An arginine sits on a helical stretch of the target, a RidA family protein from Alphaproteobacteria, with a leucine and acidic side chains close by. The binder that faces this surface is a nanobody (VHH). Nothing here is measured: every structure and outcome is a computed prediction.

Target sequence: MADNGVKILDPDGAFKPTGTWSLGTRAGDFVFVAGMRGLDPKTNLLVEGVEARITQAFLNMQLIAKSEGATLQDAVRLVVYVTDMDLYRGVTNQVQEKLWDGGPFPPRTILEVAGLNQEDFFEVEGTFYAPQ

Starting nanobody: QVQLQESGGGLVQAGGSLRLSCAASGSISSIIFMGWYRQAPGKEREFVAGITSKRKTLYADSVKGRFTISRDNDTVYLQMNSLKPEDTAVYYCAAEMIDPGHATESIRYWGQGTQVTVSS

Here is the predicted structure of the unmutated complex.
Amino acid sequence: MADNGVKILDPDGAFKPTGTWSLGTRAGDFVFVAGMRGLDPKTNLLVEGVEARITQAFLNMQLIAKSEGATLQDAVRLVVYVTDMDLYRGVTNQVQEKLWDGGPFPPRTILEVAGLNQEDFFEVEGTFYAPQ
Amino acid sequence: QVQLQESGGGLVQAGGSLRLSCAASGSISSIIFMGWYRQAPGKEREFVAGITSKRKTLYADSVKGRFTISRDNDTVYLQMNSLKPEDTAVYYCAAEMIDPGHATESIRYWGQGTQVTVSS
């Protein structure tokens, strides 16, 4: 744990960040997960297929949350970034319906952005309630 | 209040074609996206194809090159060619409209579904 009460998360099975960011942090009862895209954690290649890639992005976020004892159902906040709101929002909603078993759903902001890395179309970040 | 009526499902042999239609009625002026999902027995509902009001299209990888979505006013069509037994499912039309209470959210309406069965 860092001296300021912020724990840097580096769980097994997650890819290793190579830049100026961490996969996530814990502060008190809350876990903050970095923006996740639909990369296969074993290959670091984007998953093919729009629904599959969005699903993988959520699962990559859950991998980090699960290292601290939380699941997607413990999310207290989501931010979703898409490169075309009207094109991708509906499939995003379908994926969330599946992963949350029809609800309840966390508070969400969904934004349209000018671009994502590798000309990707989807990214998600989340905050989780994970008391220990 | 949007109602969706699907038609065009049925039984077809592998390699054959079907054309699905979905007509929207009611409060349709704010529909921004229409599309198709499908659910095979024992599987979860999955996205197939969609089209925005600006006619941008999106396809699941499994149907690219075989299925074509198009839109004429308030009706969306799915032309399904080179059908495979794996395409057997109930096909659901979906329409999304702007949620007037939110800057970025949508309301989704579902049709009742139409059965497509592809025999080998």

Numbering runs sequentially along each chain and follows no antibody scheme. Target residues are labelled as such, and all others belong to the binder.

## Design 1: L58A and R108E

L58 in CDR2 rests against target V50, L87 and Y88, while binder R108 in CDR3 hydrogen-bonds to the backbone of target G90 and pairs with target E97. Together, L58A and R108E are expected to strengthen the complex, and both are carried forward.

A58 still reaches target V50 and L87, and E108 hydrogen-bonds to target Q94. F33 settles onto target L87, although T104 loses contact with target M85 and I110. A smaller residue at 58 may let the surfaces fit differently, but neither edit can be credited alone.

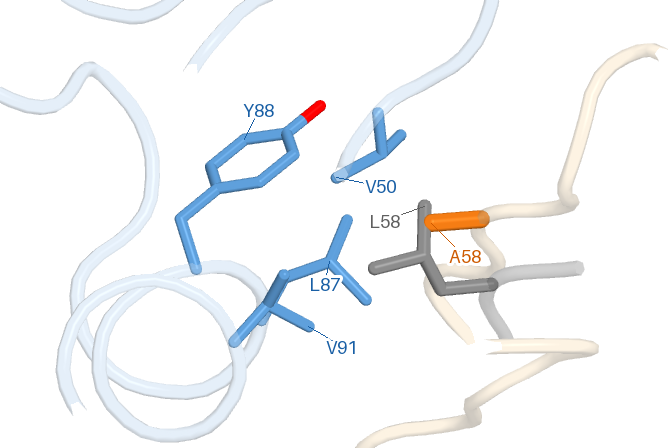
L58A beside target V50, L87, Y88 and V91, with the old side chain gray, the new one orange and target residues blue. Each close-up shows one of several predicted models, with close polar atoms joined by dashes; the description keeps to bonds found in a majority of the models.

## Design 2: G50I and E96S

G50 in CDR2 grazes target L87, and E96 in CDR3 forms a salt bridge with the arginine, target R89. The G50I/E96S variant seems, by prediction, to bind far less strongly than the best design so far and is set aside.

No reliable pose emerges. Serine cannot supply the charge, and isoleucine may crowd the target leucine.

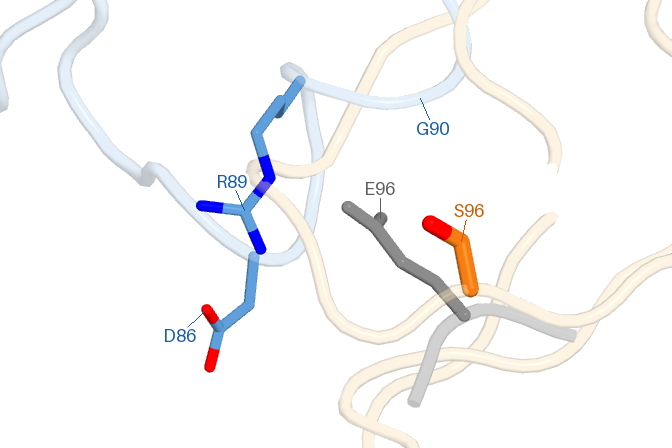
E96S laid onto the earlier pose, near target D86, R89 and G90.

## Design 3: F33V and E96W

F33 in CDR1 lies against target L87, and E96 pairs with target R89. Combining F33V with E96W makes predicted binding much weaker, so neither is kept.

The variant cannot be placed with confidence. Valine plausibly covers less of the leucine, while tryptophan puts a bulky, neutral ring where a counter-charge sat.

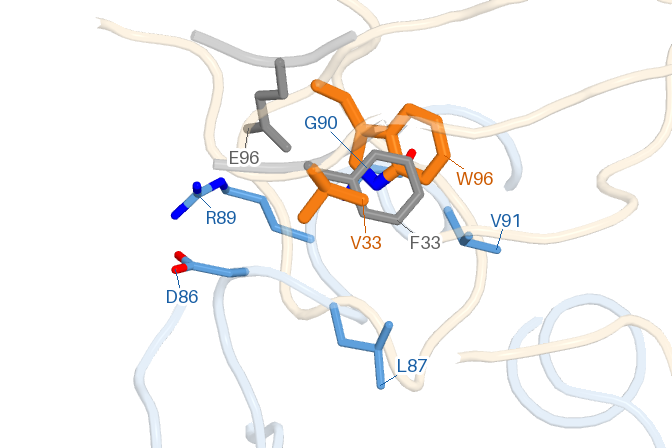
E96W and F33V superimposed on the earlier pose, with target D86, L87, R89, G90 and V91.

## Design 4: F33S and A58P

F33 and A58 both contact target L87, and A58 also meets target V50. As a result of F33S and A58P, much of the predicted affinity is lost, and the pair is dropped.

The new contacts are uncertain. Serine offers the leucine little nonpolar surface, and proline may distort the CDR2 backbone.

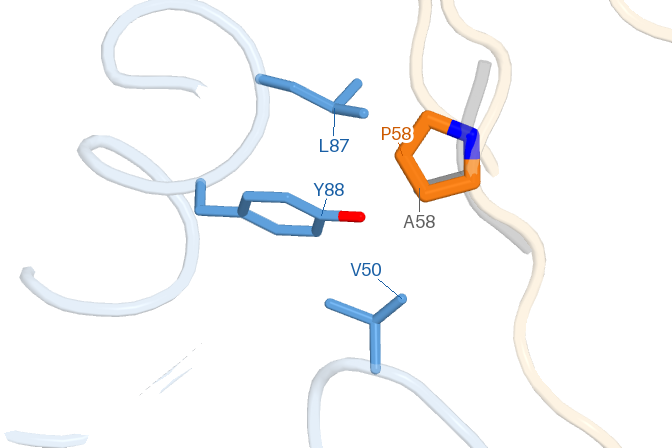
A58P placed on the earlier pose, beside target V50, L87 and Y88.

## Design 5: I32V and T52R

I32 in CDR1 touches target D86, and T52 in CDR2 fits against target D86 and L87. For I32V with T52R, the computed consequence is that binding worsens sharply, and the design is not retained.

There is no dependable pose to inspect. Arginine might seem to suit the nearby aspartate, but it may be too large for the space threonine occupies.

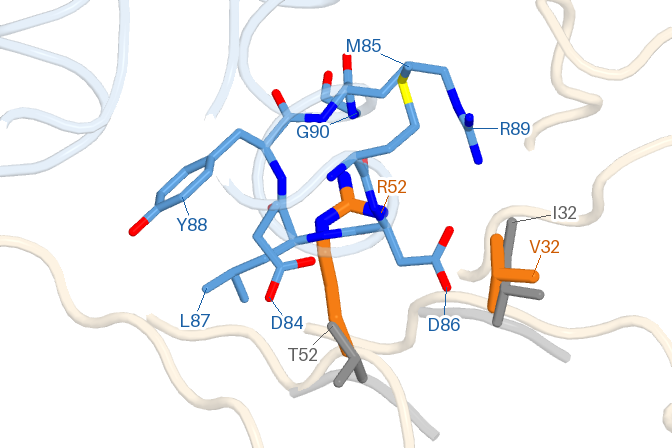
T52R and I32V overlaid on the earlier pose, along target D84 through G90.

## Design 6: F33L and Y59L

F33 covers target L87, whereas Y59 in CDR2 only brushes target G49 and V50. F33L and Y59L are expected to weaken the complex greatly and go no further.

The binding geometry is unresolved. Both edits keep hydrophobic character but remove a ring, which suggests that shape matters at one or both positions.

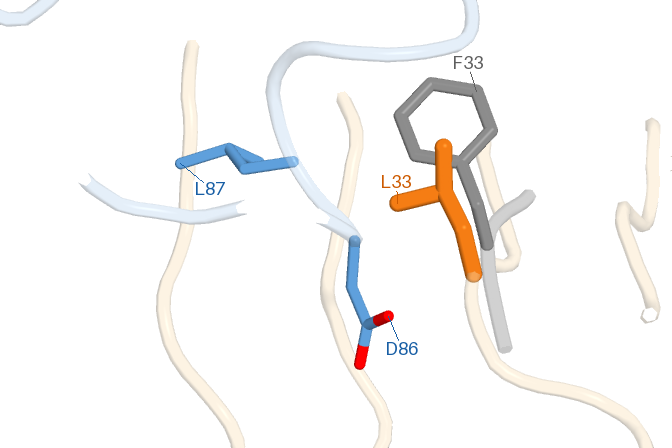
F33L with target D86 and L87.

## Design 7: I32E and F33G

The CDR1 neighbours I32 and F33 lean on target D86 and L87, respectively. In the prediction, the I32E/F33G variant appears to bind less strongly than the best design so far, which stays in place.

E32 brings a negative charge beside target D86, and G33 gives up the leucine contact; both are probably costs. K56 now packs against target L87, and Y37 hydrogen-bonds to the backbone of target V91. Such compensation may explain why this loss is milder than those in the earlier F33 variants.

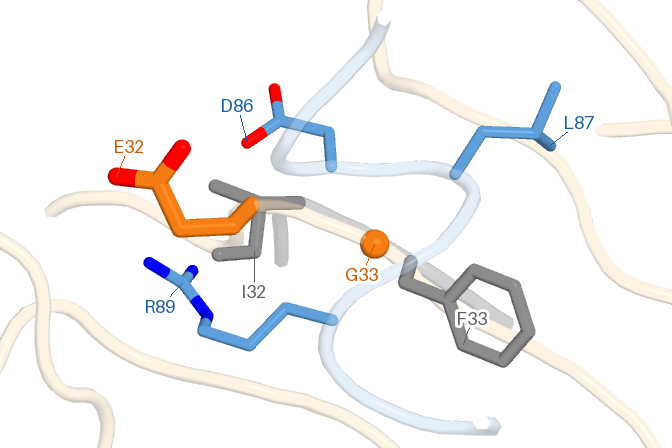
I32E and F33G near target D86, L87 and R89.

## Design 8: F33L and K56R

F33 contacts target L87, and K56 in CDR2 forms a salt bridge with target D84. F33L with K56R makes modelled binding far weaker, and both edits are discarded.

No trustworthy pose is found. Arginine preserves the charge, and F33L also appears in design 6, so suspicion falls on the missing ring.

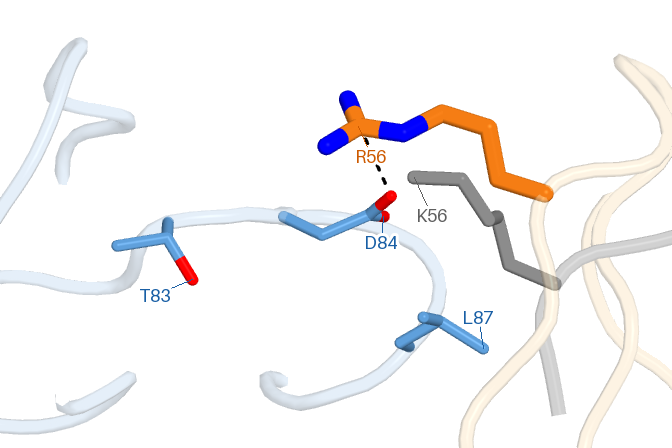
K56R beside target T83, D84 and L87.

## Design 9: Y59F and E96R

Y59 skims target G49 and V50, while E96 pairs with target R89. With Y59F and E96R, predicted affinity is lost, and neither edit is adopted.

F59 sits much as tyrosine did. R96, however, puts a positive charge near target R89, and E108 loses its hydrogen bond to target Q94. The charge reversal is the likelier cause.

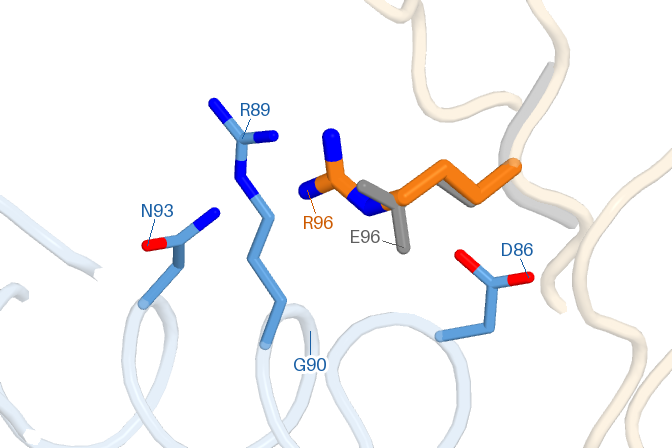
E96R among target D86, R89, G90 and N93.

## Design 10: A58V and E96Y

A58 touches target V50 and L87, and E96 balances the charge of target R89. The predicted consequence of A58V and E96Y is that binding worsens, so design 1 remains the best design so far.

V58 keeps alanine's partners, while Y96 lies against target G90 with no salt bridge. The new packing apparently does not replace the ion pair.

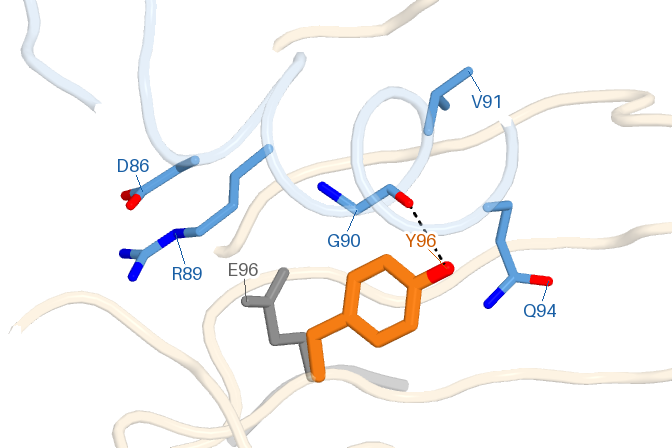
E96Y with target D86, R89, G90, V91 and Q94.

## Design 11: I28T and I32V

In CDR1, I28 has no lasting contact with the target, and I32 meets target D86. I28T and I32V are expected to strengthen the complex, and both join the best design so far.

T28 stays clear of the target, V32 keeps the aspartate contact, and S106 gains packing against target R89. These contacts do little to explain the gain. Since V32 is tolerated here, T52R is the more probable liability in design 5.

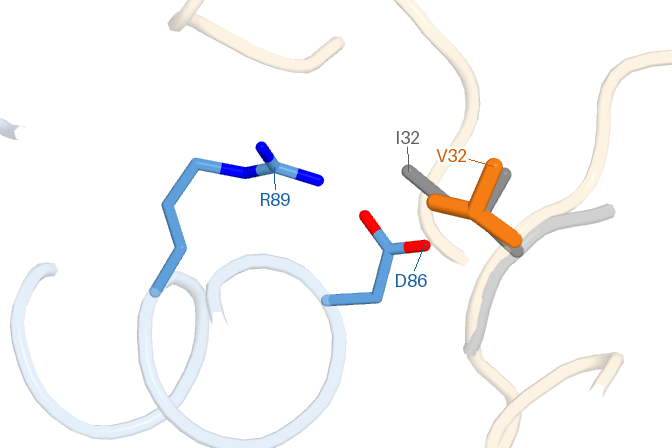
I32V near target D86 and R89.

## Design 12: Y59W and E96D

Y59 lies at the fringe of target G49 and V50, and E96 now engages both target R89 and the backbone of target G90. The Y59W/E96D variant is predicted to bind far less strongly than the best design so far and is abandoned.

Its pose is in doubt. Aspartate keeps the charge but may be too short to reach the same partners, and the bulk of tryptophan could also contribute.

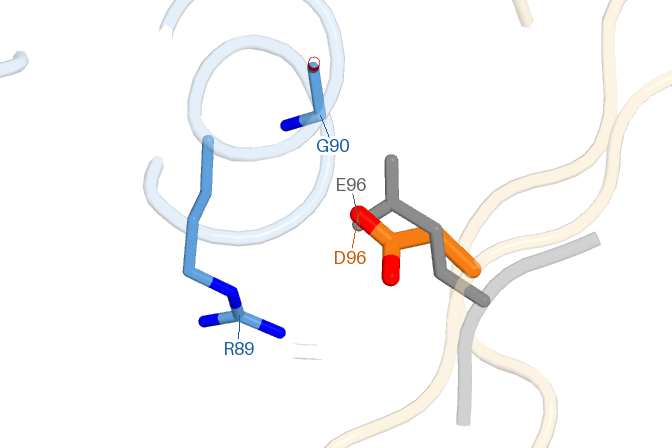
E96D beside target R89 and G90.

## Design 13: A58Y and E105F

A58 rests on target L87, and E105 in CDR3 forms a salt bridge with target R108. A58Y and E105F make computed binding much weaker and are left behind.

No convincing arrangement results. Tyrosine may overfill the space by the leucine, and phenylalanine cannot keep the salt bridge.

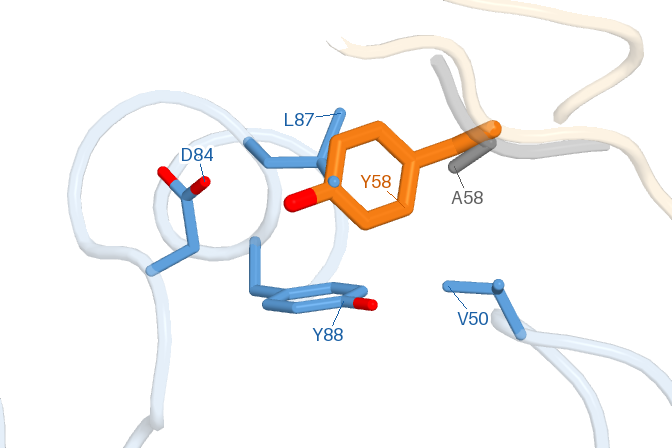
A58Y laid onto the earlier pose, with target V50, D84, L87 and Y88.

## Design 14: F33Y and K56R

F33 sits on target L87, while K56 at this stage only grazes target D84 and L87. As a result of F33Y and K56R, predicted affinity falls, and the edits are not kept.

Yet Y33 retains the leucine contact, R56 pairs with target D84, and CDR3 gains hydrogen bonds. The contacts do not account for the loss, though burying the tyrosine hydroxyl is one possible cost.

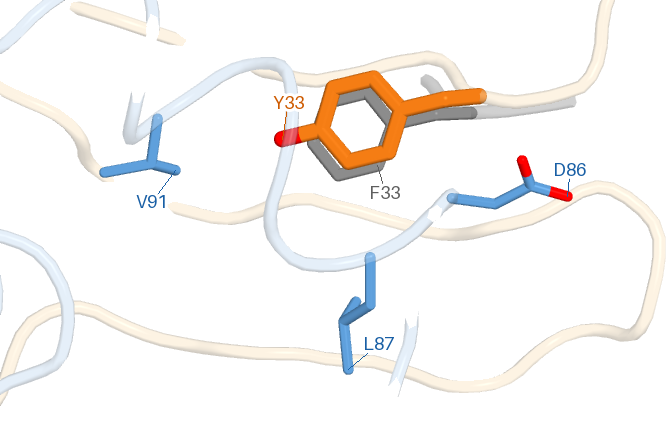
F33Y beside target D86, L87 and V91.

## Design 15: R55G and I98P

R55 in CDR2 makes no persistent target contact, and I98 in CDR3 lightly touches target R89. For R55G with I98P, the prediction is that binding improves, and both are carried forward.

Neither new residue holds the target. Instead, T104 gains backbone hydrogen bonds with target R89 and I110, and E108 reaches target N93. Glycine and proline alter backbone preferences, so either may help the loops present other residues.

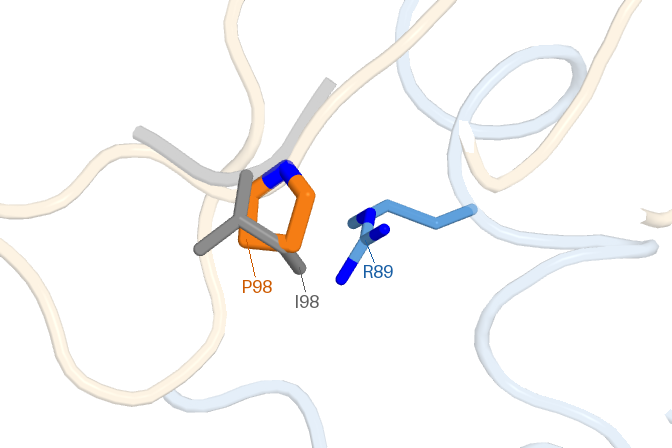
I98P near target R89.

## Design 16: E96M and E108D

E96 engages target R89 and G90, and E108 hydrogen-bonds to target N93 and Q94. E96M and E108D are expected to weaken the complex, so both glutamates stay.

M96 merely rests against target G90, and D108 scarcely reaches target Q94. M97 and D99 pick up target R89, but T104 loses its hold on target M85, R89 and I110. Lost charge and shorter reach may both matter.

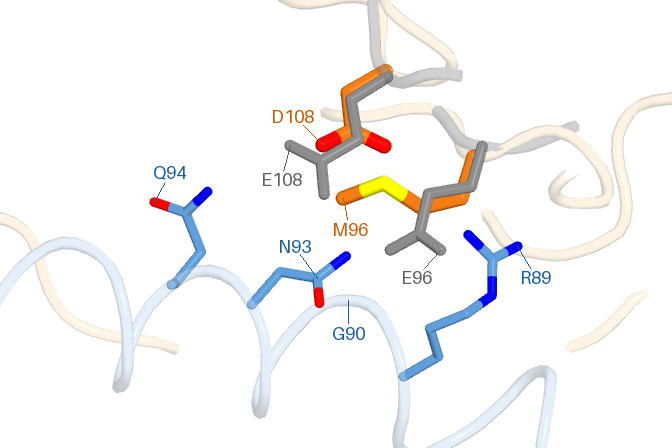
E96M and E108D with target R89, G90, N93 and Q94.

## Design 17: Y59W and S106N

Y59 brushes target V50, and S106 in CDR3 both hydrogen-bonds to and packs against target R89. The Y59W/S106N variant seems, as modelled, to bind less strongly than the best design so far and is not adopted.

W59 remains peripheral. N106 keeps the packing without the hydrogen bond, and E96 loses its bonds to target R89 and G90. The larger amide may disturb the network around the arginine.

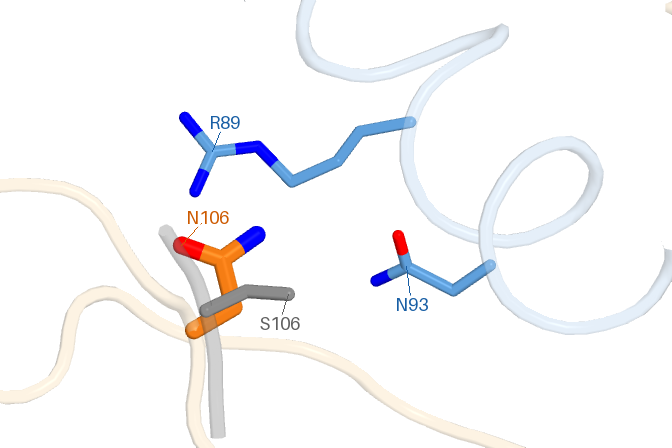
S106N beside target R89 and N93.

## What the target wants

Design 15 is the best overall and is predicted to bind far better than the starting nanobody. It carries I28T, I32V, R55G, L58A, I98P and R108E.

Final nanobody: QVQLQESGGGLVQAGGSLRLSCAASGSTSSIVFMGWYRQAPGKEREFVAGITSKGKTAYADSVKGRFTISRDNDTVYLQMNSLKPEDTAVYYCAAEMPDPGHATESIEYWGQGTQVTVSS

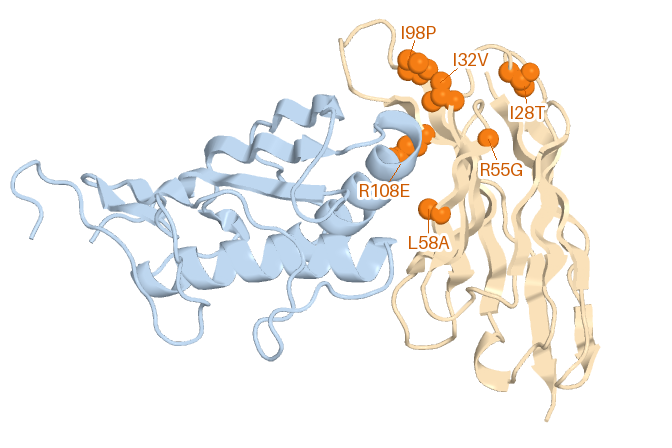
The whole final complex, with the target pale blue, the binder pale orange and side chains that differ from the start as orange spheres.

The predictions favor a polar network around target R89, with glutamate at 96, a small hydroxyl side chain at 106 and the backbone of T104. Glutamates at 105 and 108 extend it, the first to target R108 and the second to target N93 and Q94. Around target L87 they favor phenylalanine at 33 and compact residues at 52 and 58, with a small nonpolar residue at 32 against target D86. Framework residues Y37, E44, R45, F47 and W110 contact the site's helices but are untested.

Because the edits come in pairs, each preference is an inference. Every design that replaces F33 or E96 fares worse in prediction, even when the replacement is conservative. The predictions also argue against bulk at 50, 52 and 58, and against like charges beside target D86 or R89.